Side-chain replacements in a minibinder against Polycomb group RING finger protein 1

A single tyrosine stands out among the leucines, isoleucines and methionines of this largely helical site on Polycomb group RING finger protein 1, from Sauria. The binder is a 69-residue, three-helix minibinder. All structures and binding effects described here are computed, and none is measured.

Target sequence: MASPPPGGPMAIAMRLRNQLQAVYKMDPLRNEEEVKVKMKELNEHIVCFLCAGYFIDATTITECLHTFCKSCIVKFLQTSKYCPLCSTKIHETQPLLNLKLDRVMQDIVYKLVPGLQESK

Starting binder: GQEEMIDAIVDVFVEEFRAFPEYSDYIEFFARRVFGQYARQAGESAEERRRLFQRMEDRFRRRLREAQQ

Modelled complex:
């Protein structure tokens, strides 16, 4: 059985699963610093590319499915009509029409980052 | 084919949920990230990408409900 090809979606799924398992299997009472490092690595996947902070009002571009903070993407699109991550044209003239608030994603982020909802 | 790849990807996270249900929020988050990555790679149009993502998410949530019985 060969490994999945590097960089394909199955390889990404297996890598993320392995990162999650590394966190699950740690004993935080015995390895506090290592647990902090692993949790930080996992949590970096829940940050906005534009501000490097956790998603606030997570907003997804319907054309490419990339997600950003609402305020970040709205500000960025004042001077562009392309996705900041993949350069997909969002709309011919009005990029805000193809943004969707992603409440499912935001609810997950609030669960993963205690205190975030209160600090906004 | 595409259906087999979708099932394989969804199964990764369903199996993770069965093994570690207390981490379901993390599992769901990363599943959605991977579903988006697959949809971007496999979909040739925005409509197809949205359909693929939604189909993967629906299948994942159905399988999670079944696993919680």
């Amino acid at each position: 059985m060969a490994s999945p090809p590097p960089g394909g979606p199955m390889a990404i799924a297996m890598r993320l699963r392995n990162q999650l398992q590394a966190v699950y299997k740690m004993d935080p009472l015995r390895n506090e610093e290592e647990v902090k490092v692993k949790m930080k690595e996992l949590n970096e996947h829940i940050v906005c590319f534009l501000c490097a902070g956790y998603f606030i009002d997570a907003t997804t571009i319907t054309e490419c499915l990339h997600t950003f903070c609402k305020s970040c993407i709205v500000k960025f699109l004042q001077t562009s009509k392309y996705c900041p991550l993949c350069s997909t044209k969002i709309h011919e003239t009005q990029p805000l029409l193809n943004l969707k608030l992603d409440r499912v994603m935001q609810d997950i982020v609030y669960k993963l980052v205690p205190g975030l909802q209160e600090s906004k | 084919g595409q259906e087999e790849m979708i099932d394989a990807i969804v199964d990764v996270f369903v199996e993770e949920f069965r093994a570690f249900p207390e981490y379901s929020d993390y599992i769901e988050f990363f599943a959605r990230r991977v579903f988006g990555q697959y949809a971007r790679q496999a979909g040739e149009s925005a409509e197809e990408r949205r359909r693929l993502f939604q189909r993967m998410e629906d299948r994942f949530r159905r399988r999670l409900r079944e696993a919680q019985q």

Each step makes one replacement in the parent, the best design so far, and is compared with it. Replacements always refer to the binder.

The first step, R32->K in helix 2, is predicted to impair binding. R32 forms a salt bridge with target D102 and rests against V104. Lysine keeps the charge but has no reliable modelled pose, so a need for arginine's broader head group is only an inference.

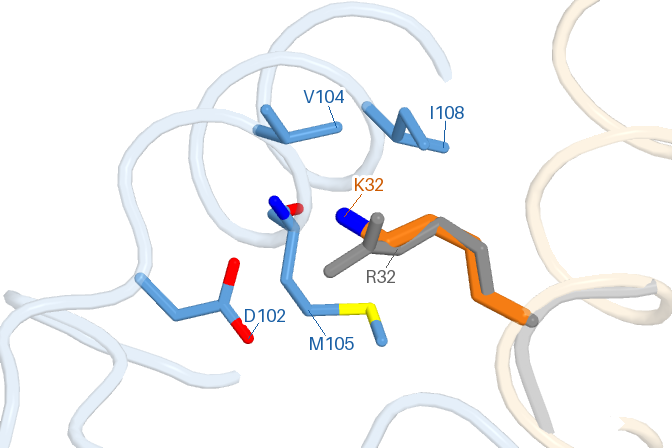
R32->K overlaid on the parent's pose near target D102, V104, M105 and I108, with the old side chain gray, the new one orange and the target's residues blue. These views use one predicted model apiece and draw its polar contacts as dashes; the text goes by what most predictions agree on, which may be fewer bonds.

V34->M, also in helix 2, is disfavored by the calculation. The valine sits against target A13, where a longer side chain may lack room, although the variant's placement is too uncertain to show this.

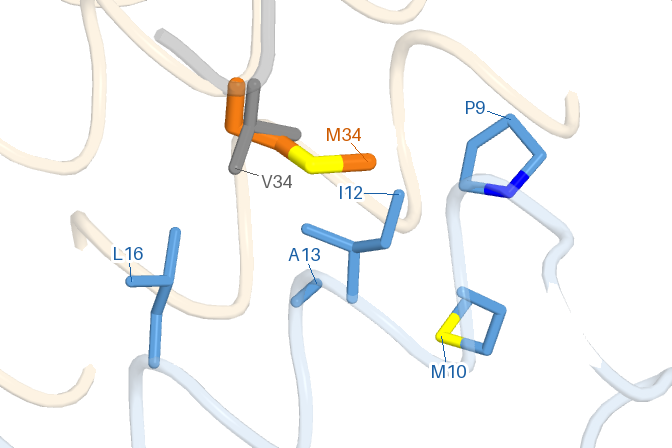
V34->M with target P9, M10, I12, A13 and L16.

For D25->E, at the start of helix 2, the predicted effect is negative. D25 makes a salt bridge with target K111. The extra methylene may misplace the charge, but no dependable pose emerges.

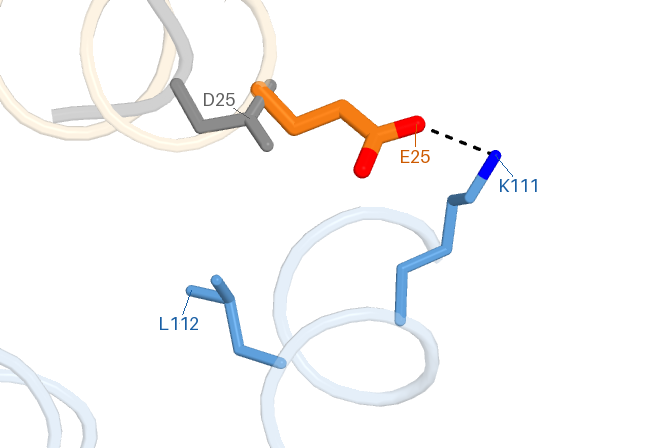
D25->E with target K111 and L112.

F30->Q is predicted to be harmful. This helix 2 phenylalanine lies against target L16, L20, L42 and H45. The variant cannot be placed with confidence, and a polar amide is presumably a poor substitute for the ring in such hydrophobic surroundings.

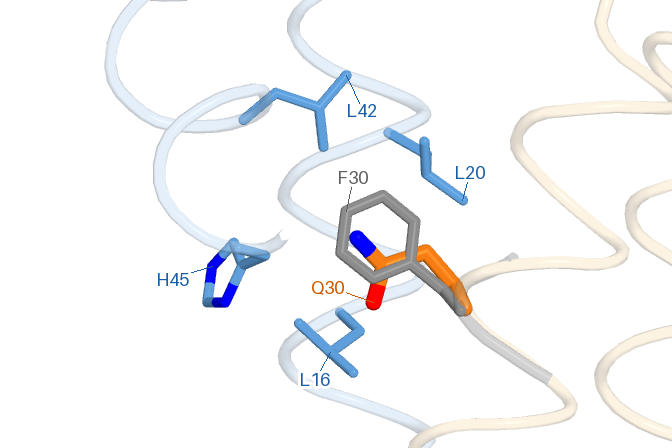
F30->Q overlaid on the parent's pose near target L16, L20, L42 and H45.

Q37->E, further along helix 2, is predicted to improve binding greatly. Both side chains touch target I12, and binder F29 gains a contact with target V109. No salt bridge appears, so the contacts do not readily explain so large a gain. The variant becomes the parent.

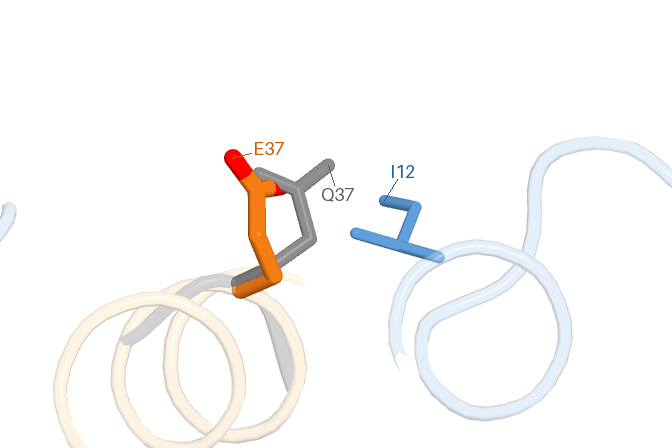
Q37->E with target I12.

F13->L in helix 1 is strongly disfavored by the calculation. The ring covers target A13, and a small alanine may need a bulky partner to fill the space above it. The leucine variant has no trustworthy pose in which to check this.

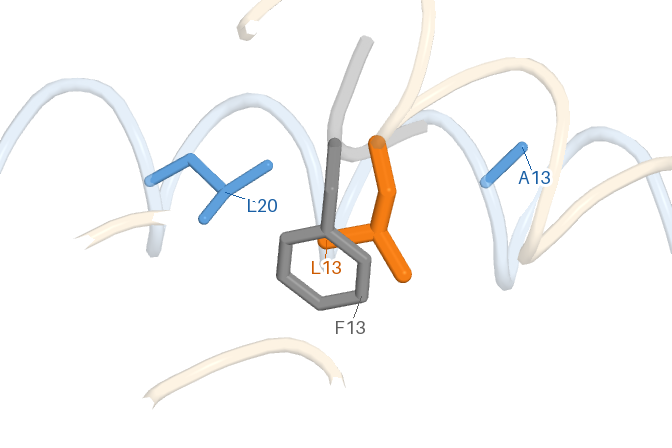
F13->L with target A13 and L20.

The predicted effect of A46->N, in helix 3, is strongly negative. The alanine lies against target E63. Asparagine is larger and less suited to a helix, and either property could matter, but its position remains unresolved.

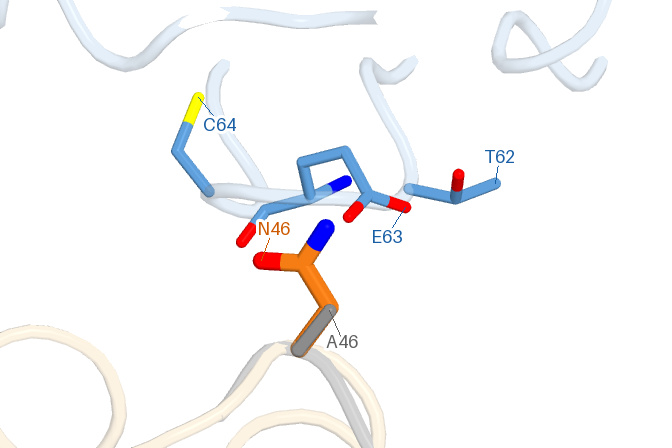
A46->N overlaid on the parent's pose near target T62, E63 and C64.

R50->N, one turn further along, is predicted to be helpful. Arginine hydrogen-bonds to the backbone of target T62 and forms a salt bridge with E63, while asparagine keeps only the hydrogen bond. The bridge thus appears dispensable, though its loss does not explain the gain. N50 joins E37 in the parent.

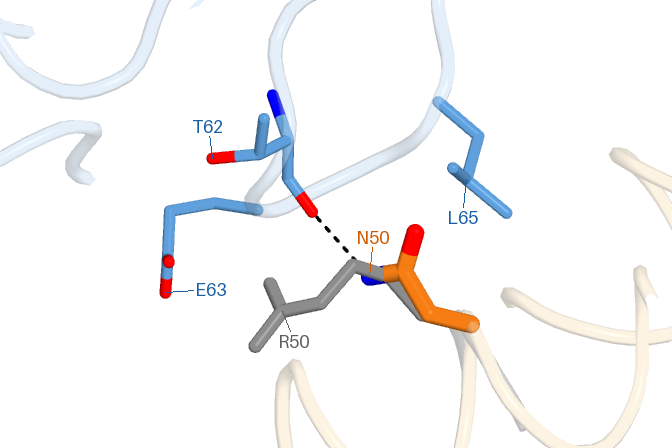
R50->N with target T62, E63 and L65.

F20->D, in the loop after helix 1, is predicted to impair binding severely. Aspartate still touches target Y24 and adds a salt bridge with K25. Among other shifts, binder Y23 loses target V23 and binder V34 loses target P9. An exposed charge pair probably cannot make up for an aromatic ring against the tyrosine.

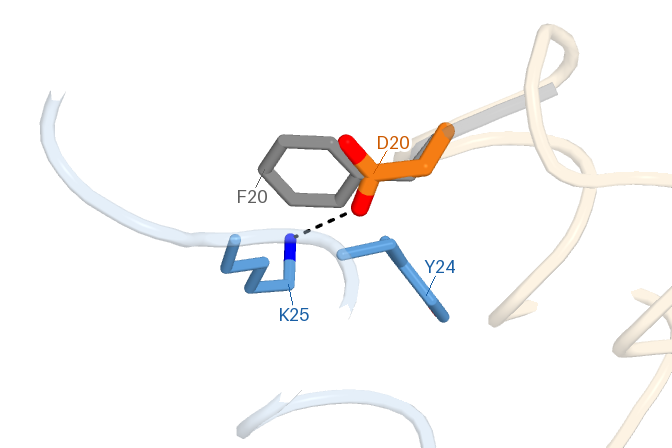
F20->D with target Y24 and K25.

Y23->F, in the same loop, is favored by the calculation. The ring stays against target V23 and Y24 but no longer reaches M39, and binder V12 picks up target M14. The hydroxyl made no hydrogen bond to the target, so removing it may spare an unpaired polar group. F23 is carried forward.

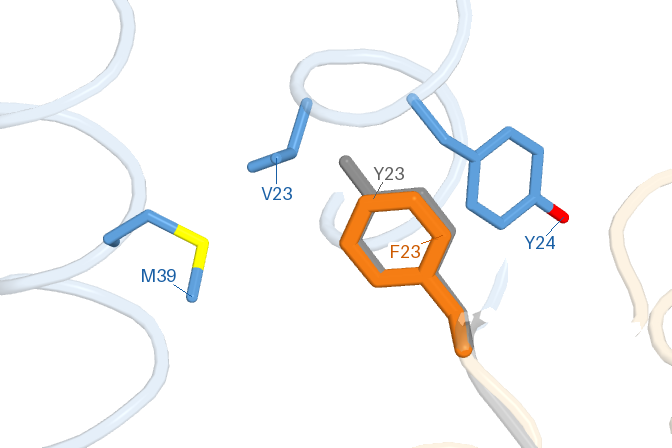
Y23->F with target V23, Y24 and M39.

For R49->K in helix 3, the predicted effect is strongly negative. Arginine hydrogen-bonds to the backbone of target E63, whereas lysine only grazes E63 and L65. Binder F29 also trades target V109 for H45, and binder E37 loses target P9. Arginine's reach and hydrogen-bonding geometry seem to matter more than charge alone.

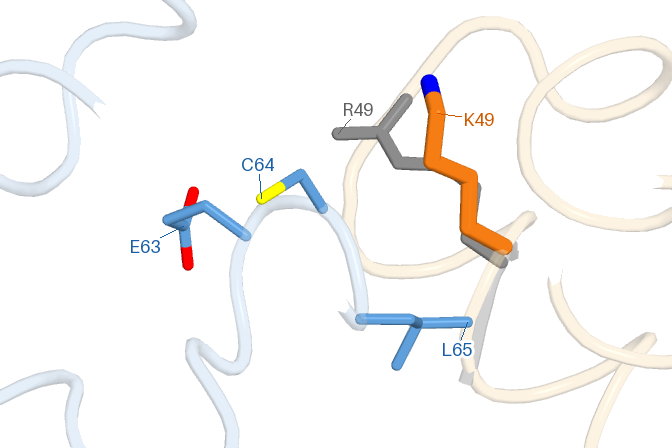
R49->K with target E63, C64 and L65.

R40->T, late in helix 2, is predicted to be very harmful. A hydrogen bond to the backbone of target C64 survives, but the packing against C64 and H66 and the hydrogen bond to H66 do not. Binder F23, F29 and V34 each give up a contact as well. Threonine is probably too short to span this patch.

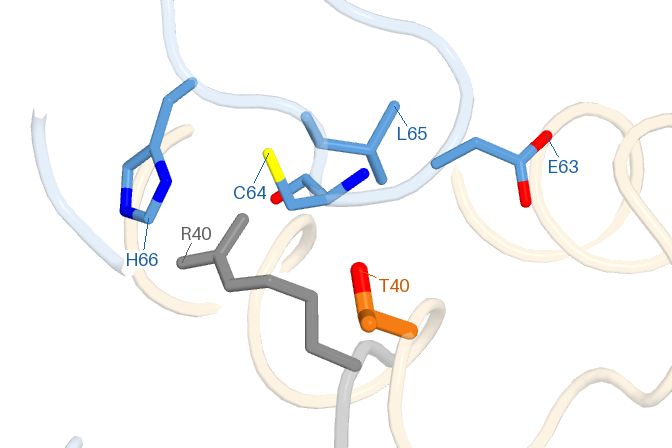
R40->T with target E63, C64, L65 and H66.

F30->L is heavily disfavored by the calculation. Leucine retains target L16, L20 and H45 but loses L42, while binder F29 gains H45. Together with the glutamine result, this suggests that the pocket needs the size of the ring as well as its hydrophobicity.

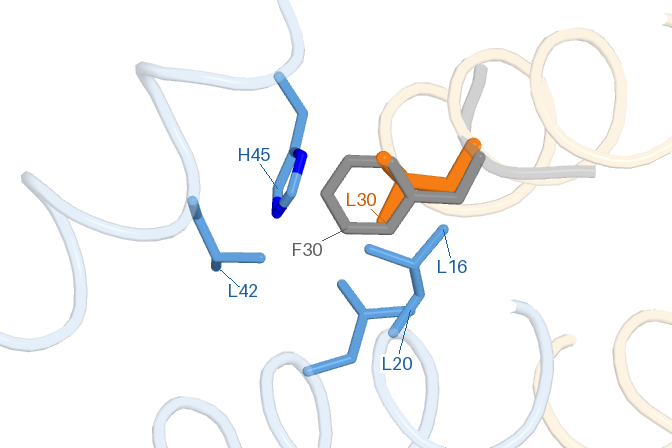
F30->L with target L16, L20, L42 and H45.

R33->Q in helix 2 is predicted to impair binding substantially. The hydrogen bond to target H45 disappears, and glutamine merely brushes M105. Binder R32 gains M105, but binder V12, F23 and Y26 lose target M14, V23 and L20, respectively. The long arginine may help hold the helix in register.

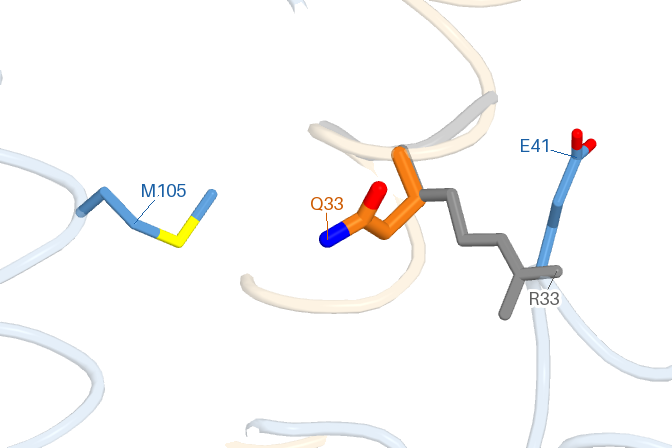
R33->Q near target E41 and M105, with the parent overlaid on the variant's pose.

The predicted effect of Y26->F, early in helix 2, is sharply negative. The ring still meets target M39, L42, N43 and L112, but the hydrogen bond to N43 and the contact with L20 are gone. Unlike the hydroxyl at binder position 23, this one has a partner on the target, which likely explains the opposite result.

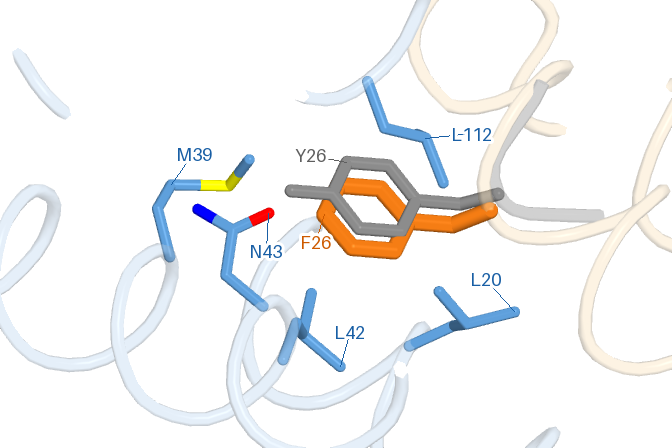
Y26->F with target L20, M39, L42, N43 and L112.

I9->A in helix 1 is predicted to be markedly harmful. Isoleucine makes only glancing contact with target P9 and M10, and alanine actually settles against P9, so local contacts do not account for the result. Binder F23 shifts from target V23 toward M39 and L42, while binder V12 and Y26 lose target M14 and L20. The isoleucine may support the binder's own fold.

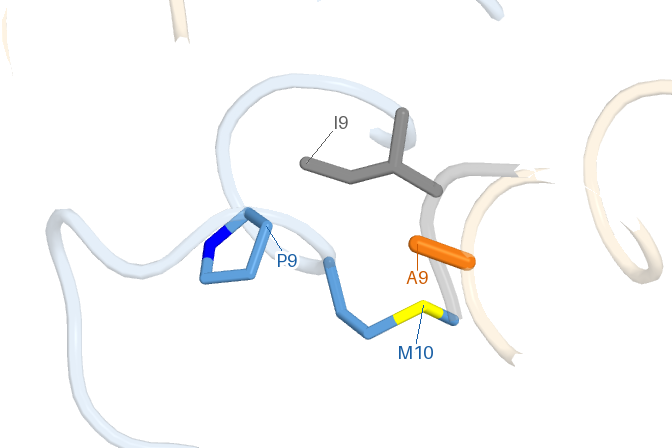
I9->A with target P9 and M10.

The best design overall carries Q37->E, R50->N and Y23->F. Its modelled interface is confident, and it is strongly favored over the starting binder by the calculation.

Final binder: GQEEMIDAIVDVFVEEFRAFPEFSDYIEFFARRVFGEYARQAGESAEERNRLFQRMEDRFRRRLREAQQ

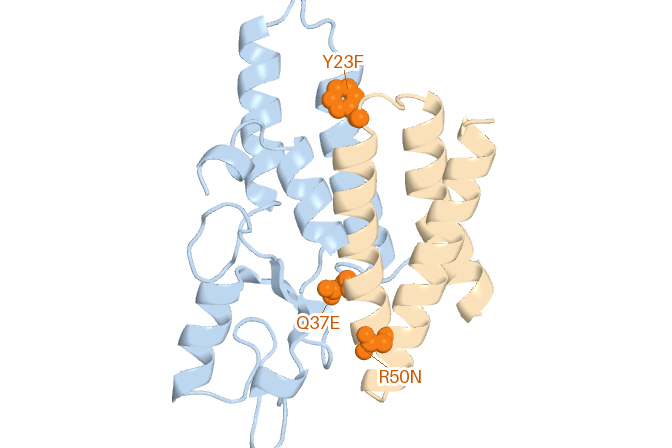
The final complex, with the target pale blue, the binder pale orange and the side chains that differ from the start shown as orange spheres.

The predictions favor an aromatic core with well-placed polar groups around it. Binder F30 fills the pocket of target L16, L20, L42 and H45, and binder Y26 pairs its hydroxyl with target N43. Phenylalanines at binder positions 20 and 23 meet target Y24, and another at position 13 covers target A13. Binder F29 lies across target I46, F55, M105, I108, V109 and L112, although no replacement tests it.

Among polar residues, the calculation prefers arginine at binder positions 32, 33, 40 and 49, facing target D102, H45, C64 with H66, and the E63 backbone, respectively. It also favors aspartate at 25 near target K111, glutamate at 37 beside target I12, and asparagine at 50 against the target's T62 backbone. The predictions argue against enlarging binder V34 or A46, trimming binder I9, exchanging the interface rings for smaller or polar side chains, and assuming that a residue of the same charge will serve equally well.